User: How does a binder cover a site where an exposed strand edge runs between a largely polar helix and a sheet face that mixes acidic and hydrophobic side chains? The target is a Curtobacterium protein containing a regulator of ribonuclease activity B domain.

Target: MPKTTLAKHLALDADQLAQRRALGDRLDRPRFVDHVAAFRSLAAAEAAADDLRALGYTATVKKGLFRTSLEAARPERLDGTEPERFVTEVFGVVDRHGGAYDGWGAAVIPPGSD

Starting minibinder: MKVRYSEPASDFIKRVVQIAIERHKARGEVKDDYDLTVYPLYVDGGKRVILFLVFRDPEGRELVEVHFMPLN

Computed backbone of the complex, before any changes:
């Protein structure tokens, strides 16, 4: 199975950000950004999780029957170049350990009263 | 939590949704008495999905999560 490249992830993140802008998401407000990745081995996933924890992420590894998943989270803003920065960082750790980066998500922070 | 999908969802999407549920519960952002509706939007010729997760508390207040991921 070919893995999606970093460049492909960054290009497609523009679509997510466009959807968030259409929803009125206040991109400059911090919120947890949750990354998901998949690994063939528990040991590789745990090593990636350790590296992510050292960079300030919370990270959880869950072993499944045919794959091991990694979830990593840290509060982030979504404006400017912030998504490129954190996607590049997490993708790099995951890829270095042989995993497949599956993307990220976060809550929408709508325009609101105080 | 009552979970509804706007259309049938793959096992992969269901696992991602379950991970998101547990994460939001651990953060205190949702509770088991919330409802969740999941709207998948397939893009890039079906190779990717944008998931809109709409959590609704018993009073109708909403938390919306957007997640973008490749489909394998």
């Amino acid at each position: 199975m070919p893995k999606t490249t970093l460049a492909k992830h960054l290009a497609l993140d523009a679509d997510q950000l466009a959807q968030r802008r259409a929803l009125g998401d206040r991109l400059d407000r911090p919120r947890f950004v949750d990354h998901v990745a998949a690994f063939r081995s528990l040991a590789a996933a745990e090593a990636a999780a350790d590296d992510l924890r050292a960079l300030g992420y919370t990270a959880t590894v869950k072993k499944g029957l045919f794959r091991t998943s990694l979830e990593a989270a840290r509060p982030e803003r979504l404006d400017g170049t912030e998504p490129e920065r954190f996607v590049t960082e997490v993708f790099g750790v995951v890829d270095r350990h042989g995993g497949a980066y599956d993307g990220w998500g976060a809550a929408v922070i709508p325009p609101g009263s105080d | 939590m009552k979970v509804r999908y706007s259309e049938p969802a793959s096992d992969f999407i269901k696992r991602v949704v379950q991970i998101a549920i547990e994460r939001h519960k651990a953060r205190g952002e949702v509770k088991d008495d919330y409802d969740l509706t999941v709207y998948p939007l397939y893009v890039d010729g079906g190779k990717r999905v944008i998931l809109f997760l709409v959590f609704r508390d018993p009073e109708g207040r909403e938390l919306v999560e957007v997640h973008f991921m490749p489909l394998n």

Model: This binder pairs its fourth strand with that edge and lays its first helix across the sheet. All structures and outcomes here are model predictions, plausible but untested by experiment. Each design is built on the incumbent, the best so far, and compared with it.

User: Binder I19, in the first helix, grazes target E71. What does I19V do?

Model: It ranks about the same, so the start remains the incumbent. The binder's placement is too uncertain to show what the shorter side chain touches.

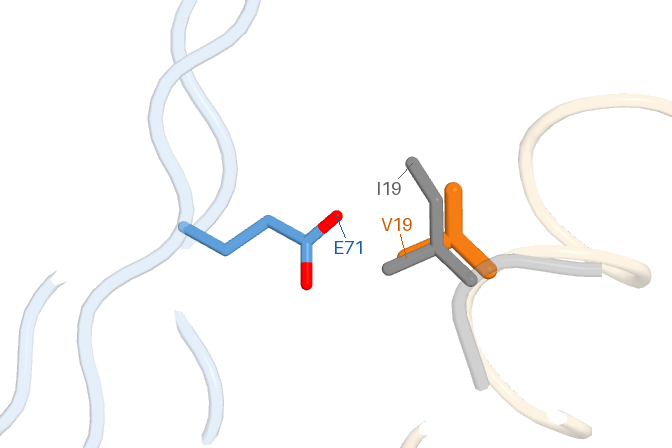
I19V near target E71, with the old side chain gray, the new one orange and target residues blue. Only one of the repeated predictions is pictured each time, with dashes for its possible hydrogen bonds; the discussion ignores those that don't recur across predictions.

User: On the fourth strand, V64 rests against target V108 and pairs with its backbone. What about V64M?

Model: Predicted binding hardly changes, and valine stays. No reliable arrangement emerges for the methionine variant.

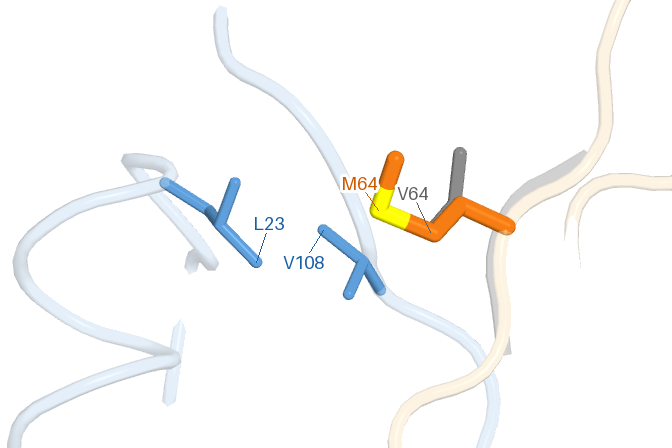
V64M beside target L23 and V108.

User: D44K reverses a loop charge that forms a salt bridge with target K8. Does that matter?

Model: The ranking holds level, and the swap is dropped. Lysine finds no lasting partner, while binder R23 gains a hydrogen bond to target T58. The loop's bridge seems dispensable.

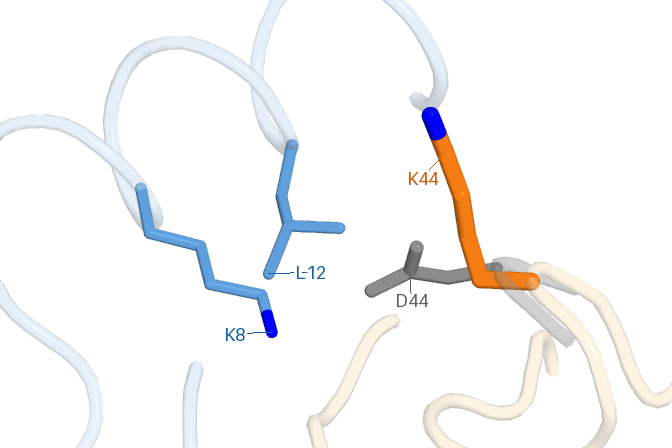
D44K with target K8 and L12.

User: The binder's terminal N72 touches target M1. How does N72F fare?

Model: About as well as the incumbent, which stays. Where the aromatic ring would settle is unresolved.

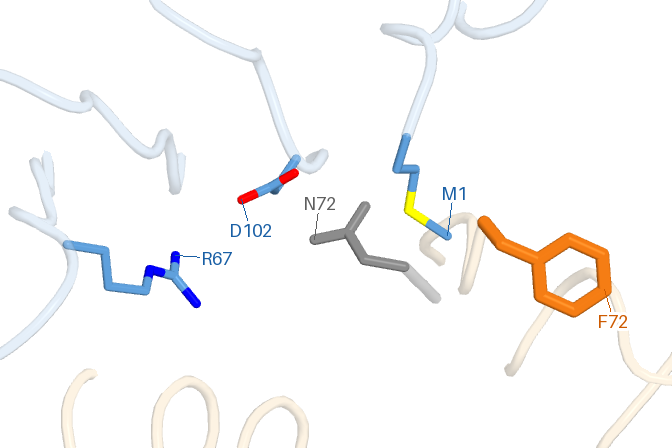
N72F near target M1, R67 and D102.

User: Helix residue R27 contacts target F32 and bridges to D34, while strand residue H67 lies against target W104 and G105, hydrogen bonding to the latter's backbone. What of R27E with H67Y?

Model: Predicted binding is weaker, and neither is kept. The complex is poorly defined, but glutamate may repel D34, or tyrosine may crowd the strand edge. Their effects cannot be separated.

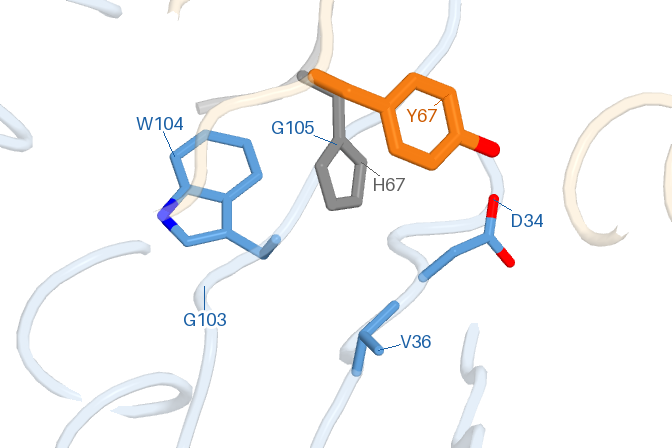
H67Y overlaid on the earlier design's pose, with target D34, V36, G103, W104 and G105.

User: L41, on the second strand, just brushes target Q19. And L41K?

Model: It ranks much the same and is set aside. Lysine also only skims Q19, suggesting a peripheral position, although binder F12 gains contact with target D102.

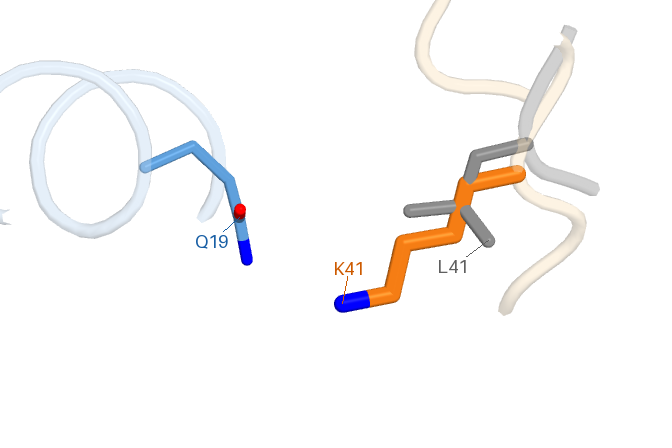
L41K beside target Q19.

User: On the fourth strand, V66 touches target Q16, and its backbone hydrogen bonds to R20 and A106. What happens with V66Y?

Model: The design ranks worse, so valine stays. There is no dependable placement, but the ring may be too bulky to fit against the target helix.

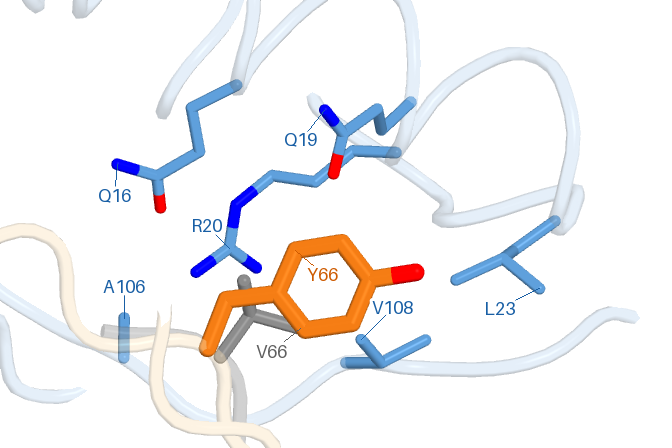
V66Y among target Q16, Q19, R20, L23, A106 and V108.

User: What about V66I there, plus M69K, where methionine on the same strand grazes target D102?

Model: The pair makes no appreciable difference and is not kept. Isoleucine preserves the backbone bonds and adds packing against target R20 and V108, while lysine hydrogen bonds to the target's G103 backbone. A compact, branched residue appears to suit position 66.

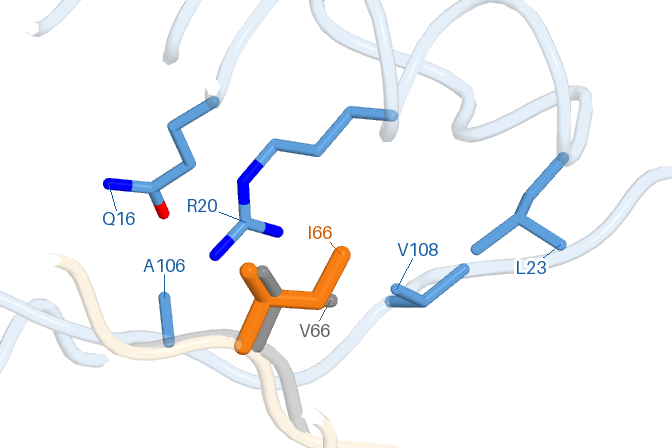
V66I with target Q16, R20, L23, A106 and V108.

User: Helix residue A20 has no steady partner. Strand residue F68 lies against target L12 and Q16 and pairs with the W104 backbone. How do A20L and F68Q do together?

Model: Predicted binding is far stronger, and both enter the new incumbent. Leucine reaches target D34. Glutamine keeps the old contacts, packs against W104 and hydrogen bonds to target D13 and Q16. Binder F12 meets target D102, while binder R23 and D44 lose their bridges to D34 and K8. Leucine may fill a gap and glutamine may satisfy the polar helix face, but neither can be credited alone.

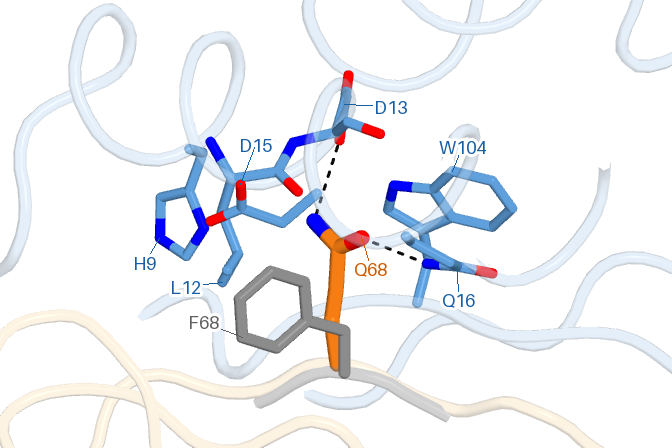
F68Q among target H9, L12, D13, D15, Q16 and W104.

User: Helix residue R23 leans on target E71 and forms a salt bridge with it. What if R23K accompanies Q68M, replacing that glutamine?

Model: This ranks worse, and both are discarded. Lysine retains the bridge, whereas methionine loses the hydrogen bonds to D13 and Q16 and the packing against W104. That points toward position 68, without isolating it.

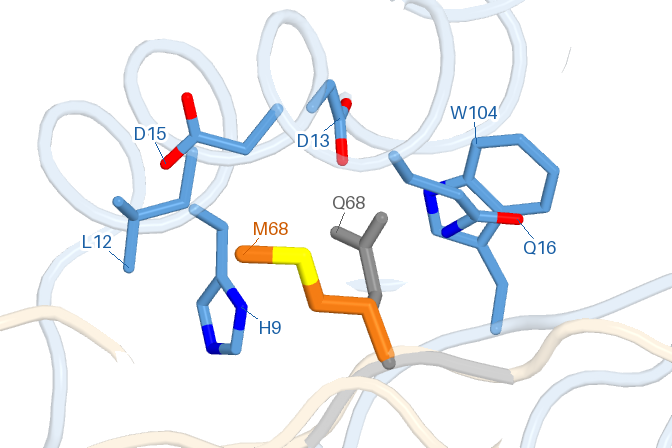
Q68M among target H9, L12, D13, D15, Q16 and W104.

User: And Q68K alone, given that glutamine hydrogen bonds to target D13 and Q16?

Model: Predicted binding is far weaker, so glutamine stays. Yet lysine forms a salt bridge with D13 and hydrogen bonds to target H9, and binder R23 regains its D34 bridge. The contacts alone do not explain the drop. Losing the Q16 hydrogen bond and partly burying a charge may outweigh the gains.

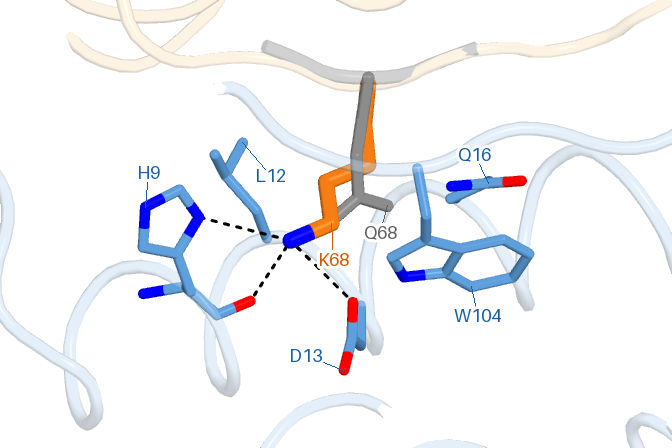
Q68K with target H9, L12, D13, Q16 and W104.

User: On the fourth strand, E65 touches target A106, hydrogen bonds to the A106 and A107 backbone, and sits near D34. What does E65V do?

Model: It ranks better and becomes the incumbent. Valine gives up those hydrogen bonds and rests against A107. It probably helps by removing repulsion from the acidic D34, and its branched shape also suits a strand.

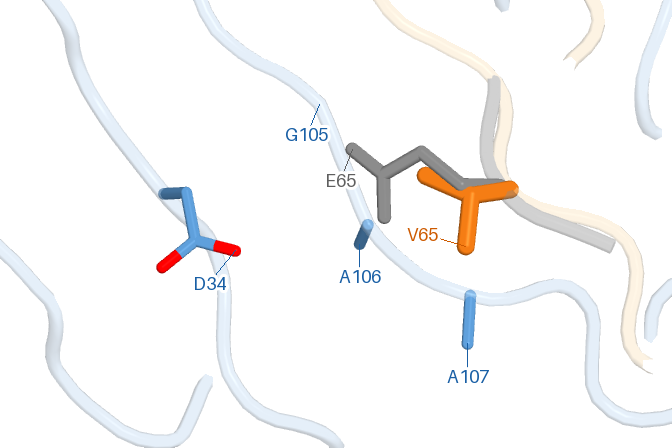
E65V near target D34, G105, A106 and A107.

User: Binder R27 still lies against target F32 and bridges to D34. How about R27V?

Model: Predicted binding weakens, and arginine is retained. Valine makes no consistent contact, apparently lacking both the reach for F32 and the charge for D34. This also fits the earlier design containing R27E.

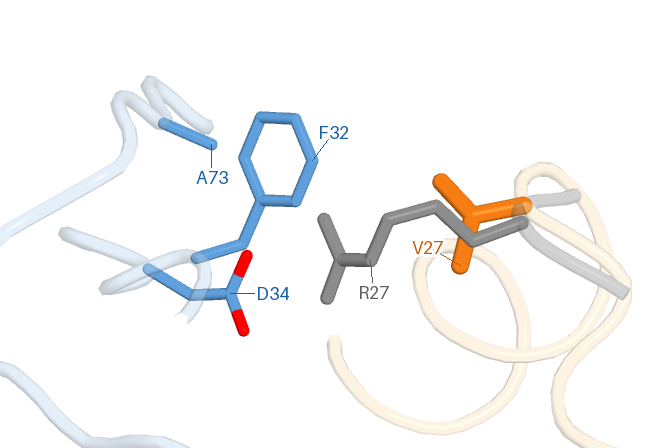
R27V with target F32, D34 and A73.

User: Binder L41 now sits against target Q19. What follows from L41V?

Model: The rank barely moves, and leucine stays. Valine loses the contact, which suggests that it contributes little.

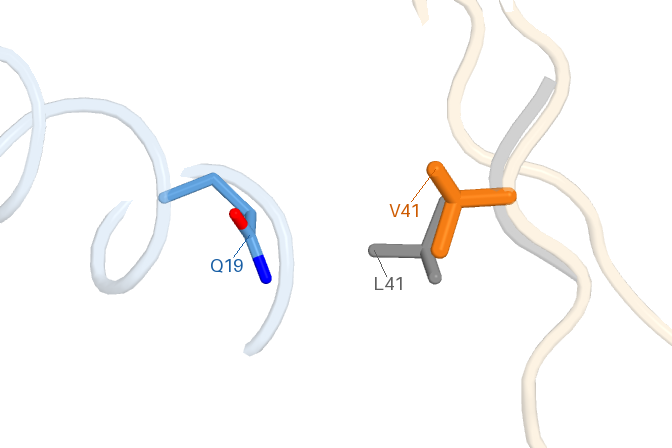
L41V near target Q19.

User: What about V64I, at the position paired with target V108?

Model: It is roughly a tie, leaving valine in place. Isoleucine keeps both the packing and the backbone bond, so its extra carbon seems to add nothing.

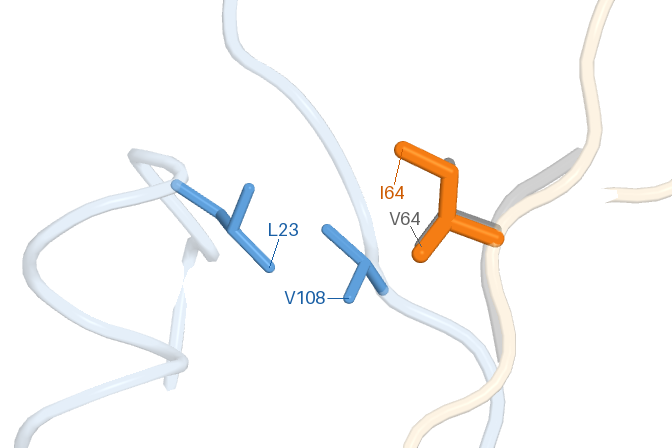
V64I beside target L23 and V108.

User: In the incumbent, I19 contacts target V36 and E71. Does I19M change things?

Model: Predicted binding is similar, and the swap is left out. Methionine covers the same residues, while binder R23 picks up contact with target D34. The position appears to tolerate different hydrophobic shapes.

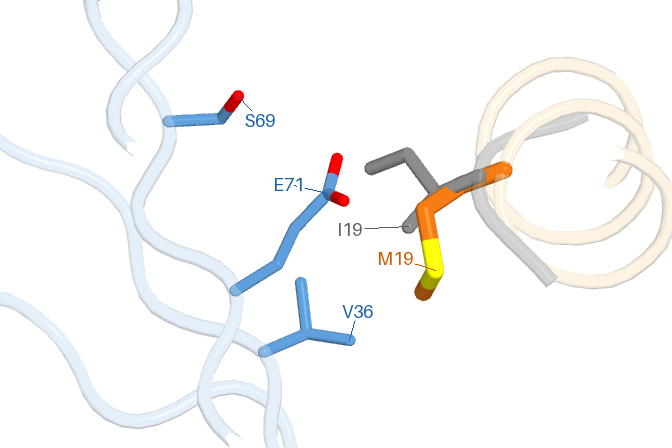
I19M with target V36, S69 and E71.

User: Q68S shortens the side chain that hydrogen bonds to target D13 and Q16 and touches L12 and W104. How does it compare?

Model: It ranks better and takes over as incumbent. Serine loses the D13 bond and W104 packing, but keeps the Q16 bond, L12 contact and backbone pairing. Neighboring binder H67 gains contact with target V36 and hydrogen bonds to the D102 and W104 backbone. A smaller polar residue may let the strand settle more closely.

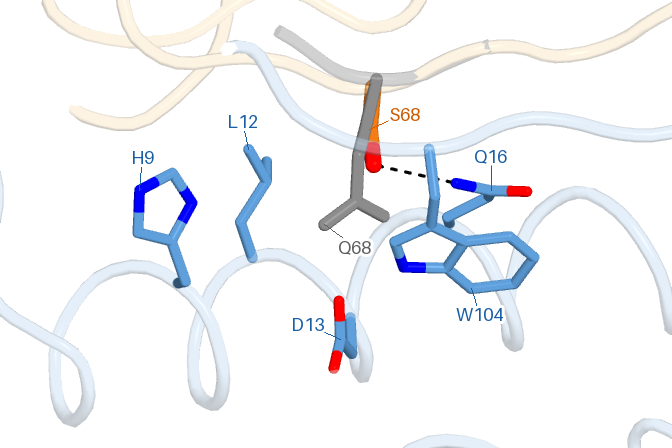
Q68S among target H9, L12, D13, Q16 and W104.

User: On the third strand, I50 meets target D15 and Q19. What about I50V?

Model: The ranking is essentially unchanged, so isoleucine stays. Valine touches D15 and Q16, while binder R48 trades contact with target K8 for a salt bridge to D15. These shifts may cancel.

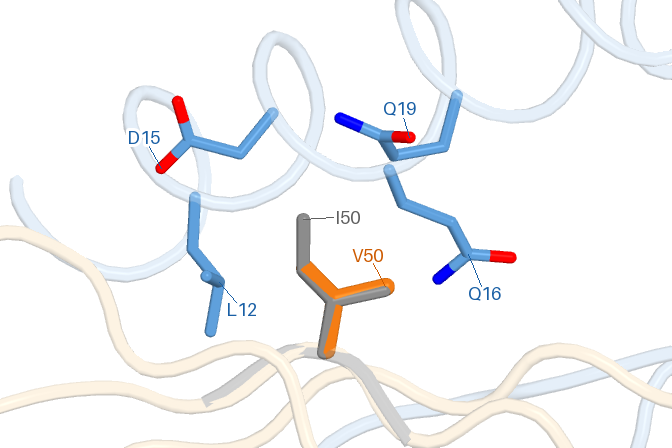
I50V near target L12, D15, Q16 and Q19.

User: Which design is best overall?

Model: The one carrying A20L, E65V and F68S, the last by way of glutamine. It ranks far better than the start, and its interface is predicted with confidence.

Its sequence: MKVRYSEPASDFIKRVVQILIERHKARGEVKDDYDLTVYPLYVDGGKRVILFLVFRDPEGRELVVVHSMPLN

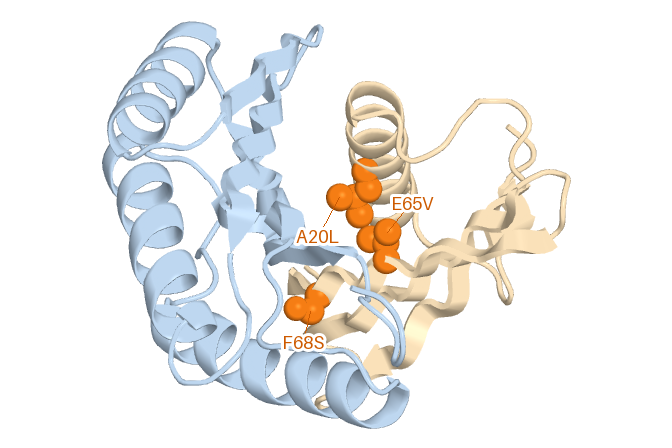
The final complex, with the target pale blue, the binder pale orange and side chains that differ from the start as orange spheres.

User: What does this target want from a binder?

Model: The predictions favor a strand whose positions 64, 66 and 68 pair with the backbone of target V108, A106 and W104. Compact hydrophobic residues suit 64 through 66, and histidine at 67 supplies further hydrogen bonds. Position 68 does best with a small, neutral, polar side chain that bonds to target Q16.

On the binder helix, they favor arginine at 27 against target F32 and D34. The best design also keeps a positive charge at 23 for target E71 and hydrophobic residues at 19 and 20, though leucine's own contribution at 20 is unresolved. Binder positions 41, 44 and 50 look tolerant.

The predictions argue against an acid at 65, a bulky ring at 66, lysine at 68 and removing the arginine at 27.